# Mutating a nanobody against PTS sugar transporter subunit IIA

How can one binder suit a surface that is oily in some places and charged in others? This site on PTS sugar transporter subunit IIA, from Eisenbacteria bacterium, mixes nonpolar side chains with arginines, a lysine and an aspartate. Covering the nonpolar patches is favorable, but burying a charge without a partner is costly.

Target sequence: MTAMTLGTAPIGYDLSLCIPNLKAKGKESALAEMVSAAHLAGAIREPDLLLELLRVRERVGSTALGKGVAIPSARSVTVLAPRLVLGRTARGIEWGAADGHPVTLIFMALAPGEWREEAFHGLIARAAAVARLQRNRHRLLSAPSPEAVAEVLRGASA

Starting nanobody (VHH): QVQLVESGGGLVQAGGSLRLSCTASGRTSDLYFSAWFRQAPGKERDRVSAIDLDDGSTWYHDSVKGRFTISRDNAKNTVYLQMNSLKPEDTAVYYCAALDWARISPYGPEWYWGQGTQVTVSS

Predicted complex (target, then binder):
């Protein structure tokens, strides 16, 4: 998938890449759980390398946007196709958000290493556009299944 | 882009009050969060108070709770910090900051910053 396809279809997500009940209690373990799921789904290779890239990025500054949302991201040769991995947790995870709210929705934005920077920014911007609307956050948090999550994401991309 | 301009700083006696203002100009429609930070000499820049520009919810550092009040006037693109019962330890440069949905990148949400306004509280 190339940057040119992001504007004509829902952001590339897969039902196996939705983790509706993250077991992780902290940021580091949440990133690891989501990377492991992406690896098992065949979306990435070298999960330890990708996880380290994500951890290094978080040390530069929090990827939490506020309002219970984080968008951790990586552009890496370890990513086989652009992916948006959705992680959800009702308990909330401390992520260093400016508004002090724990994160309950994580949009992990993964792009192949050959992507141009503008396309990678576009992937992140599309995730942010979904997340900025309270109705989208509410519907994602209350969705009863990965299929319902996918329906919300499809509708939000229209 | 967005520019933030602070005003209202100055010299005040302990126990006194000041009201800081922060006015945003430029493309402001996607701003969603604003905060006041302060930096005393030799110290790190610390968040003092914050406000969600959509729902009005607020946050305060423990050292200022009950004394400082953050508020907003969305029609004027302005955020205020009312500082009452000022103490010498409140002396710092106060910076206004804001987050913008349009400025979310792989490097995270990036703050816009004002130039700062000096607040000095004398004994």
């Amino acid at each position: 998938m190339t940057a040119m396809t992001l504007g004509t279809a829902p952001i590339g997500y897969d039902l196996s890449l939705c983790i509706p009940n993250l077991k992780a209690k902290g940021k580091e373990s949440a990133l690891a759980e989501m990377v492991s799921a992406a690896h098992l789904a065949g979306a990435i290779r070298e999960p330890d390398l990708l996880l380290e890239l994500l951890r290094v990025r978080e040390r530069v500054g929090s990827t939490a946007l506020g309002k219970g949302v984080a968008i951790p991201s990586a552009r890496s040769v370890t990513v086989l196709a652009p992916r948006l991995v959705l992680g959800r947790t009702a308990r909330g995870i401390e992520w260093g958000a400016a508004d002090g709210h724990p994160v309950t929705l994580i949009f992990m934005a993964l792009a192949p290493g050959e992507w141009r920077e503008e396309a990678f920014h576009g992937l992140i911007a599309r995730a942010a556009a979904v997340a900025r609307l309270q109705r989208n956050r509410h519907r994602l948090l209350s969705a009863p299944s990965p299929e319902a999550v996918a329906e919300v994401l499809r509708g939000a991309s229209a | 882009q967005v520019q933030l301009v602070e005003s209202g700083g100055g010299l005040v006696q302990a126990g006194g009050s000041l009201r800081l203002s922060c006015t945003a100009s430029g493309r402001t429609s996607d701003l969603y969060f604003s905060a006041w930070f302060r930096q005393a000499p030799g110290k790190e820049r610390d968040r003092v108070s914050a406000i969600d520009l959509d729902d009005g919810s607020t946050w305060y550092h423990d050292s200022v709770k009950g004394r400082f009040t953050i508020s907003r006037d969305n029609a004027k693109n302005t955020v205020y910090l009312q500082m009452n019962s000022l103490k010498p330890e409140d002396t710092a440069v106060y910076y206004c900051a804001a987050l913008d949905w349009a400025r979310i990148s792989p490097y995270g949400p990036e703050w816009y910053w004002g130039q700062g306004t000096q607040v000095t509280v004398s004994s």

All structures and changes in binding described here are computed, and none is measured. Numbering runs sequentially along each chain rather than following an antibody scheme. Residues belong to the binder unless labelled as the target's. Each design is compared with the parent sequence, meaning the best one so far.

## Asp52 to Lys, Tyr107 to Lys

Q: Should this design be considered a downgrade from the parent sequence?

A: Yes, a large predicted downgrade. In the parent, CDR2 Asp52 forms a salt bridge with target Lys67, and the backbone of CDR3 Tyr107 hydrogen-bonds to target Arg57. The mutant cannot be placed reliably. Lys52 would plausibly turn attraction into repulsion, though the two mutations are not separated here.

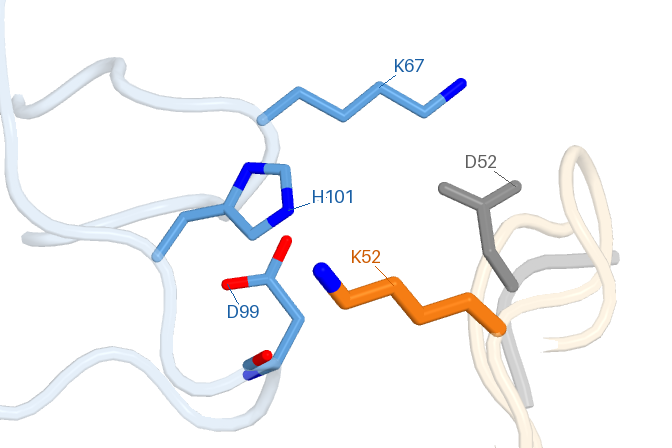
Asp52 to Lys near target Lys67, Asp99 and His101, with the old side chain gray, the new one orange and target residues blue. In every panel, a dashed line is a polar contact in that particular model; the text follows the consensus of the predictions, so the two can differ.

## Ser105 to Leu, Gly108 to Arg

Q: In which direction does binding move?

A: Steeply downward, by prediction. These small CDR3 residues only graze the target, Ser105 at His121 and Ile124, Gly108 at Arg57 and Ser62. No dependable complex emerges with their replacements. Light contact need not mean spare room, and larger side chains may distort the loop.

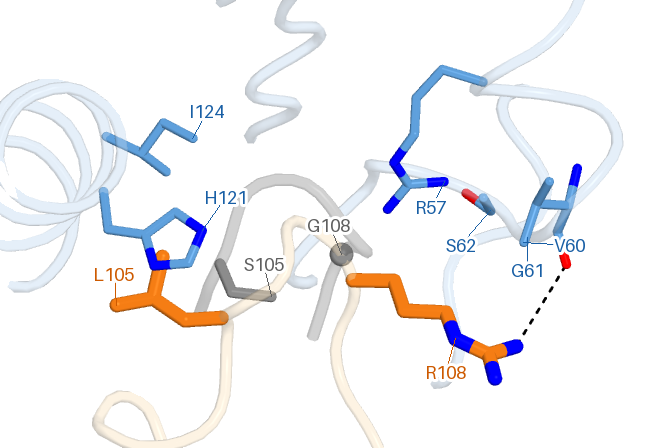
Ser105 to Leu and Gly108 to Arg near target Arg57, Ser62, His121 and Ile124.

## Asp52 to Leu, Ser105 to Glu

Q: Does the nanobody now bind more or less avidly?

A: Much less avidly, the prediction suggests. Leucine cannot keep the salt bridge to target Lys67, and glutamate brings charge and length near target Ile124. With the binding geometry uncertain, either could be responsible.

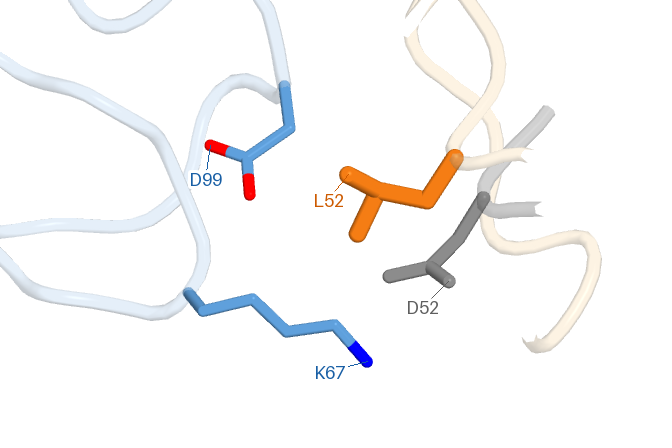
Asp52 to Leu near target Lys67 and Asp99.

## Asp30 to Tyr, Gly108 to Thr

Q: How do these mutations alter recognition of the target?

A: Recognition is predicted to worsen. CDR1 Asp30 has a salt bridge with target Arg132, whereas Tyr30 only rests against it. Thr108, like glycine, skims target Arg57 and Ser62. The cost may lie in losing a polar partner for the arginine, or in stiffening CDR3.

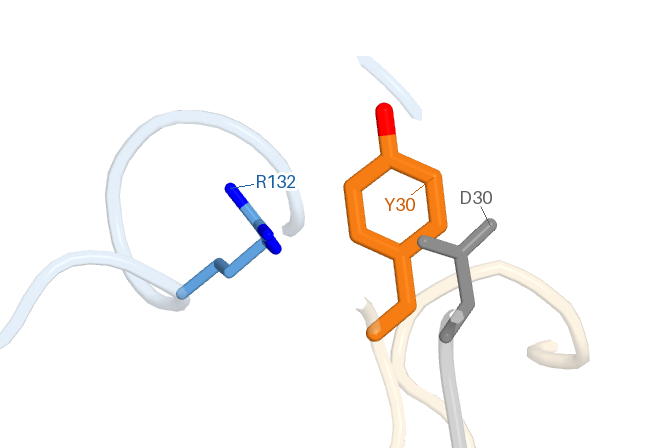
Asp30 to Tyr beside target Arg132.

## Ser105 to Asp, Tyr107 to Lys

Q: Is the effect on affinity enhancing, neutral or detrimental?

A: Detrimental, as modelled. Asp105 still brushes target His121 and Ile124, and Lys107 keeps the backbone hydrogen bond to target Arg57. These contacts do not explain the loss, although a carboxylate beside an isoleucine may be poorly solvated.

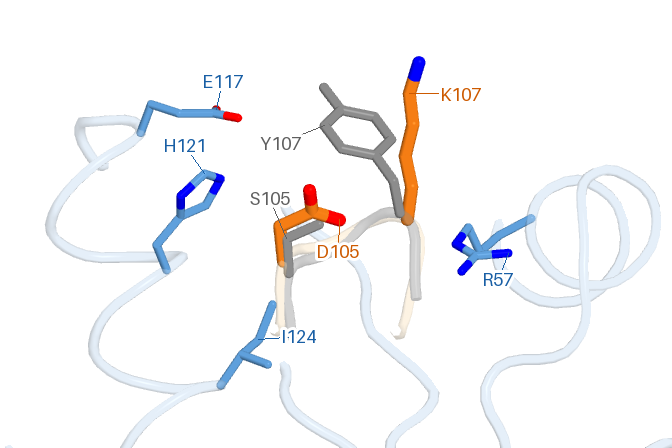
Tyr107 to Lys and Ser105 to Asp near target Arg57, Glu117, His121 and Ile124.

## Phe33 to Trp, Pro109 to Ser

Q: How would you describe the impact on binding?

A: Strongly negative, according to the prediction. CDR1 Phe33 lies against target Ala98 and Asp99, while CDR3 Pro109 covers target Thr63 and Leu65. The mutant finds no convincing placement. Tryptophan may be too bulky, and serine gives up proline's rigidity and nonpolar surface.

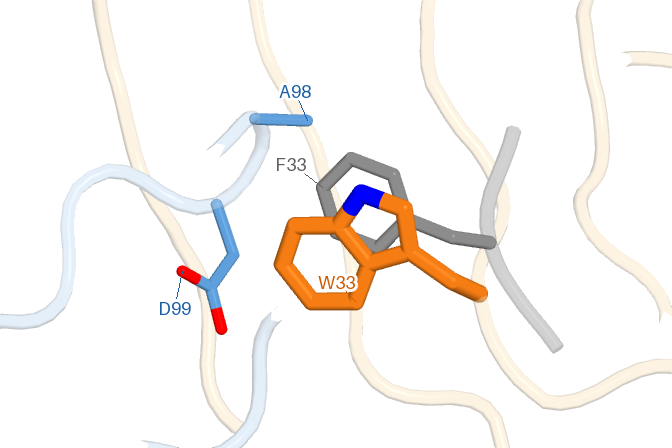
Phe33 to Trp beside target Ala98 and Asp99.

## Asp30 to Asn, Ile104 to Val

Q: Should this design be considered a downgrade?

A: No, it is a predicted upgrade. Asn30 trades the salt bridge for a hydrogen bond and packing with target Arg132. In CDR3, Val104 keeps isoleucine's contacts with target Leu65 and Ala128, and Trp101 now reaches target Ala131. The smaller valine may let the loop settle closer, but neither mutation is tested alone. Both enter the parent sequence.

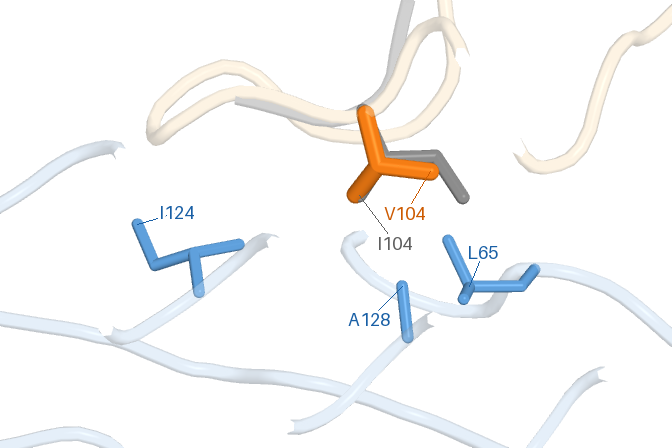
Ile104 to Val near target Leu65, Ile124 and Ala128.

## Asp52 to Asn, Ser105 to Leu

Q: Which way does binding shift?

A: Far downward in the prediction. Asp52 pairs with target Lys67 despite the nearby like charge of target Asp99. Asparagine keeps its shape but removes the charge, and no trustworthy complex results. The charge may matter, though Leu105, replacing the serine near target His121, also appears in an earlier loss.

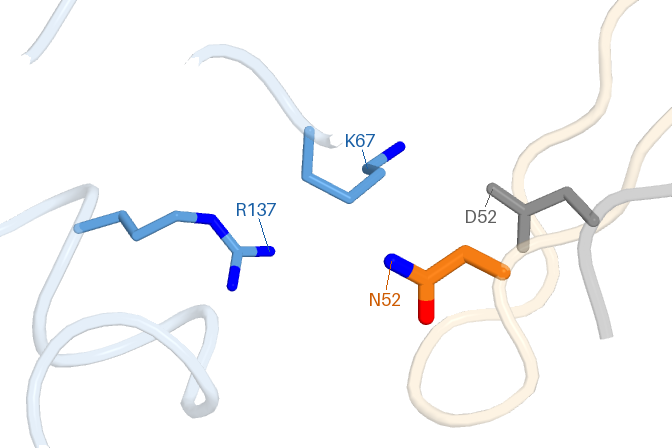
Asp52 to Asn with target Lys67 and Arg137.

## Phe33 to Asn, Pro106 to Leu

Q: After these mutations, is binding more or less avid?

A: It is expected to be far less avid. CDR3 Pro106 nestles against target Phe120 and Ile124, and its backbone hydrogen-bonds to target Arg57. Leucine may lose that shape, while Asn33 offers less nonpolar surface to target Ala98. The mutant's position is too uncertain to check either idea.

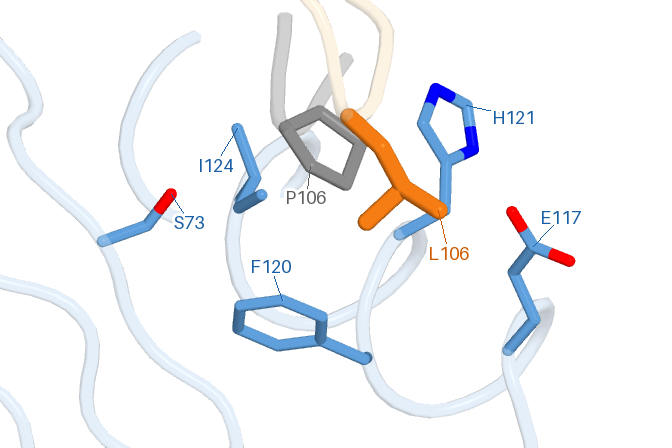
Pro106 to Leu near target Phe120, His121 and Ile124.

## Tyr32 to Trp, Leu99 to Phe

Q: What happens to recognition of the target?

A: Predicted recognition worsens greatly. CDR1 Tyr32 hydrogen-bonds to the backbone of target Leu65 and packs against that residue and target Lys67. CDR3 Leu99 just reaches target Leu65 and Ala98. The larger replacements yield no credible arrangement, perhaps through crowding or loss of the tyrosine hydroxyl.

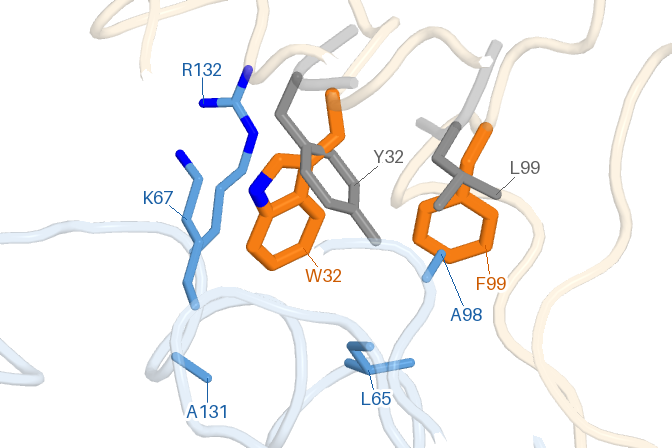
Tyr32 to Trp and Leu99 to Phe near target Leu65, Lys67 and Ala98.

## Ala102 to Ser, Tyr107 to Lys

Q: Would you classify the effect on affinity as enhancing, neutral or detrimental?

A: Enhancing, by prediction. CDR3 position 102 makes no lasting target contact before or after. Lys107 retains the bond to target Arg57, which uses the backbone and so needs no tyrosine ring. Pro109 gains packing on target Thr63, possibly through a loop adjustment. Both mutations are carried forward. The result also casts suspicion on Lys107's earlier partners, Lys52 and Asp105.

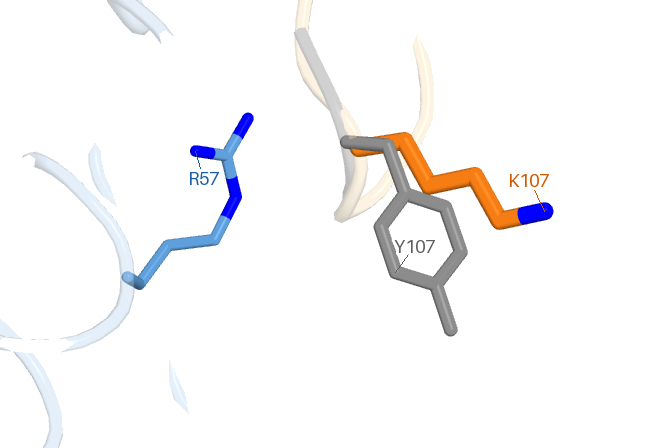
Tyr107 to Lys beside target Arg57.

## Leu31 to Ile, Ser34 to Thr

Q: What is the likely impact on binding?

A: Negative, as computed. Neither CDR1 position touches the target consistently, before or after, and framework Arg47 even gains packing on target Ala98. The contacts leave this loss unexplained.

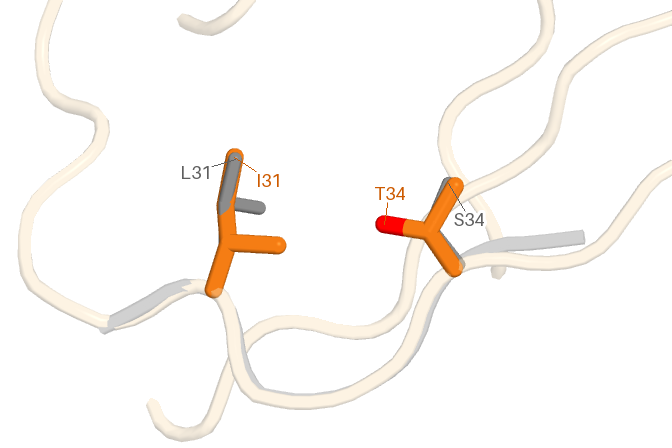
Leu31 to Ile and Ser34 to Thr, with no target residue close enough to draw.

## Ser105 to Phe, Pro106 to Ser

Q: Is this design a downgrade from the parent sequence?

A: Yes, the predicted downgrade is large. Phe105 packs on target His121, which serine only grazed, and Arg47 gains contact with target Ala98. Ser106 keeps the backbone bond to target Arg57 and the contact with target Phe120, but loses target His121 and Ile124. The added contacts seem unable to replace proline's fit against this helix.

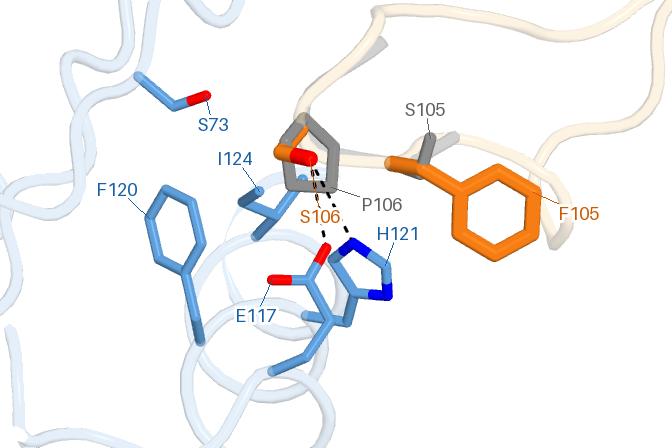
Pro106 to Ser and Ser105 to Phe near target Phe120, His121 and Ile124.

## Asp52 to Tyr, Lys107 to Tyr

Q: What is the direction of any change in binding?

A: Sharply downward, as modelled, with no reliable complex. Tyr107 already makes the backbone bond to target Arg57 in earlier parents. Tyr52 is therefore the likelier cause, since it puts a bulky, neutral ring in place of target Lys67's salt-bridge partner.

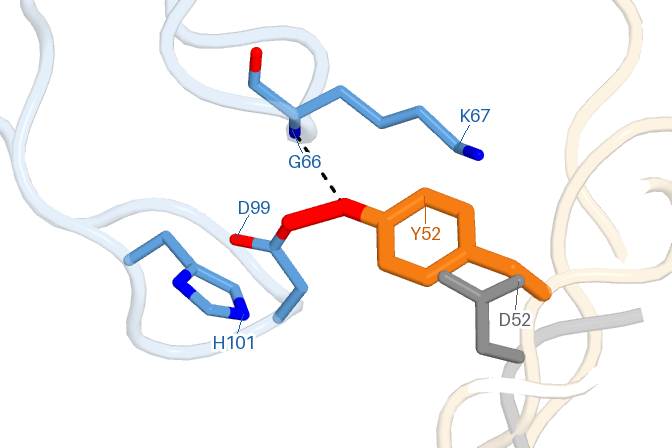
Asp52 to Tyr near target Gly66, Lys67 and Asp99.

## Phe33 to Leu, Ser34 to Thr

Q: Does this design bind more or less avidly?

A: More avidly, the prediction indicates. Leu33 keeps phenylalanine's contacts with target Ala98 and Asp99, while position 34 still has no steady contact. Arg47 gains packing on target Ala98, and CDR2 Trp59 on target Asp99 and Gly100. A smaller nonpolar side chain may let this target loop approach more closely. Thr34 also appears in a losing design, which points toward Leu33 without isolating it. Both join the parent sequence.

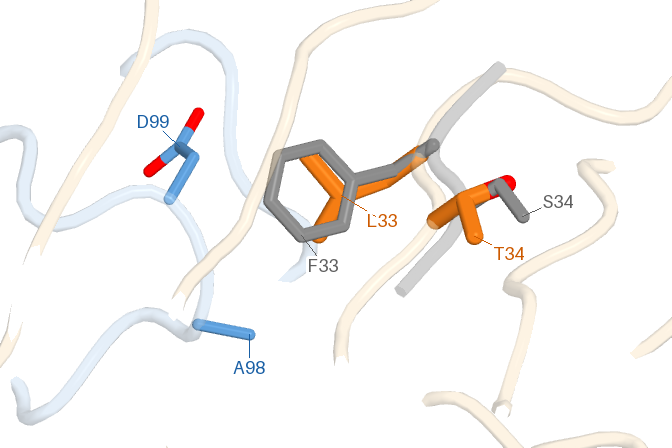
Phe33 to Leu and Ser34 to Thr near target Ala98 and Asp99.

## Tyr32 to His, Leu33 to Ser

Q: How does this pair alter recognition?

A: Recognition is predicted to worsen greatly. His32 hydrogen-bonds to target Arg132, abandoning target Leu65 and Lys67, and Ser33 loses its hold on target Ala98 and Asp99. Arg47 also loses its bond to the backbone of target Ala98. New packing by Arg47, Ala50 and Leu99 apparently cannot compensate for detaching CDR1 from these target loops.

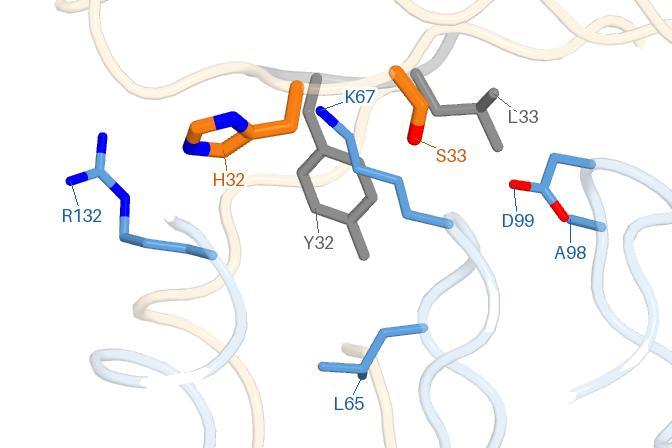
Tyr32 to His and Leu33 to Ser near target Leu65, Lys67, Ala98, Asp99 and Arg132.

## Ser29 to Glu, Asp54 to Thr

Q: Are these mutations enhancing, neutral or detrimental to affinity?

A: Detrimental, by prediction. CDR2 Asp54 forms a salt bridge with target Lys67, which Thr54 reduces to a hydrogen bond. In CDR1, Glu29 loses serine's faint contact with target Arg132 and pairs with nothing steadily. The weaker partner for the lysine is a plausible cause.

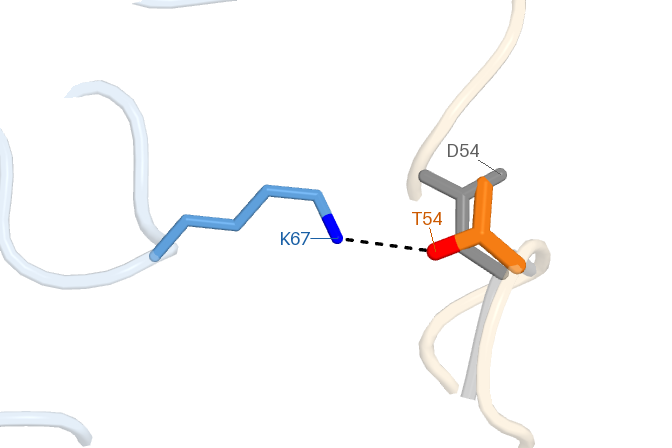
Asp54 to Thr beside target Lys67.

## Tyr32 to Ile, Ala50 to His

Q: How would you describe the effect on binding?

A: Very negative, as computed. Ile32 touches target Lys67 but loses both the hydrogen bond and the packing with target Leu65. CDR2 Ala50 only skims target Ala98, whereas His50 presses on target Asp99. Leu33 loses target Ala98, and Trp59 loses target Asp99 and Gly100, suggesting that histidine displaces that loop. Trp101 takes up a bond to the backbone of target Leu65, and Ser29 and Asn30 gain contacts with target Arg132, but these seem insufficient.

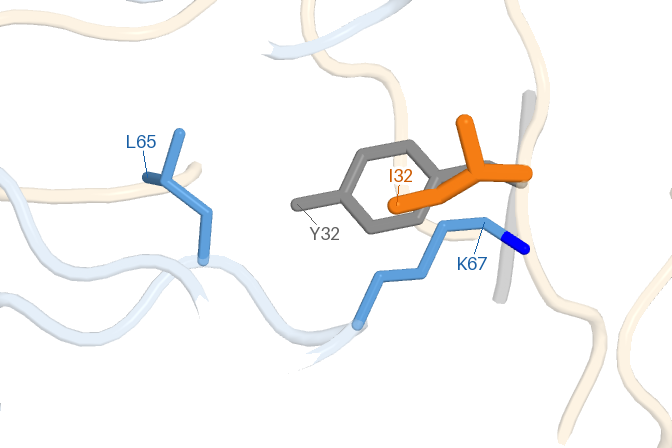
Tyr32 to Ile near target Leu65 and Lys67.

## What this target wants from a binder

The best design carries Asp30 to Asn, Phe33 to Leu, Ser34 to Thr, Ala102 to Ser, Ile104 to Val and Tyr107 to Lys. It is predicted to bind far better than the start, with a confidently modelled interface.

Final sequence: QVQLVESGGGLVQAGGSLRLSCTASGRTSNLYLTAWFRQAPGKERDRVSAIDLDDGSTWYHDSVKGRFTISRDNAKNTVYLQMNSLKPEDTAVYYCAALDWSRVSPKGPEWYWGQGTQVTVSS

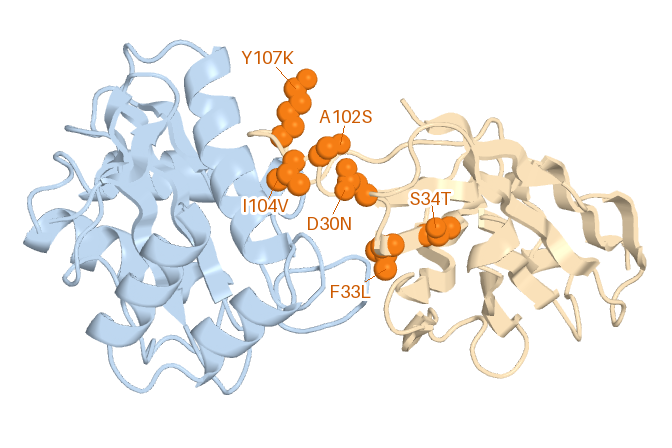
The final complex, with the target pale blue, the binder pale orange and side chains that differ from the start as orange spheres.

Because mutations come in pairs, the preferences at single positions are inferences. The predictions favor aspartates at 52 and 54 for target Lys67, and Tyr32 for its packing and hydrogen bond at target Leu65. A neutral, polar Asn30 suits target Arg132. Position 33 favors a medium-sized nonpolar side chain, which joins Arg47, Trp59 and Trp111 against the target loop from Ala97 to Gly100.

In CDR3, the predictions favor Pro106 against target Phe120, His121 and Ile124, with Val104 and Pro109 around target Leu65. Trp101, never mutated, spans target Leu65, Lys67, Ala131 and Arg132. Position 107 binds through its backbone and accepts lysine.

The predictions argue against removing either aspartate, replacing Tyr32 or either proline, and placing a polar or oversized residue at 33. They also discourage enlarging Ala50, Ser105 or Gly108, even though these residues make little contact with the target.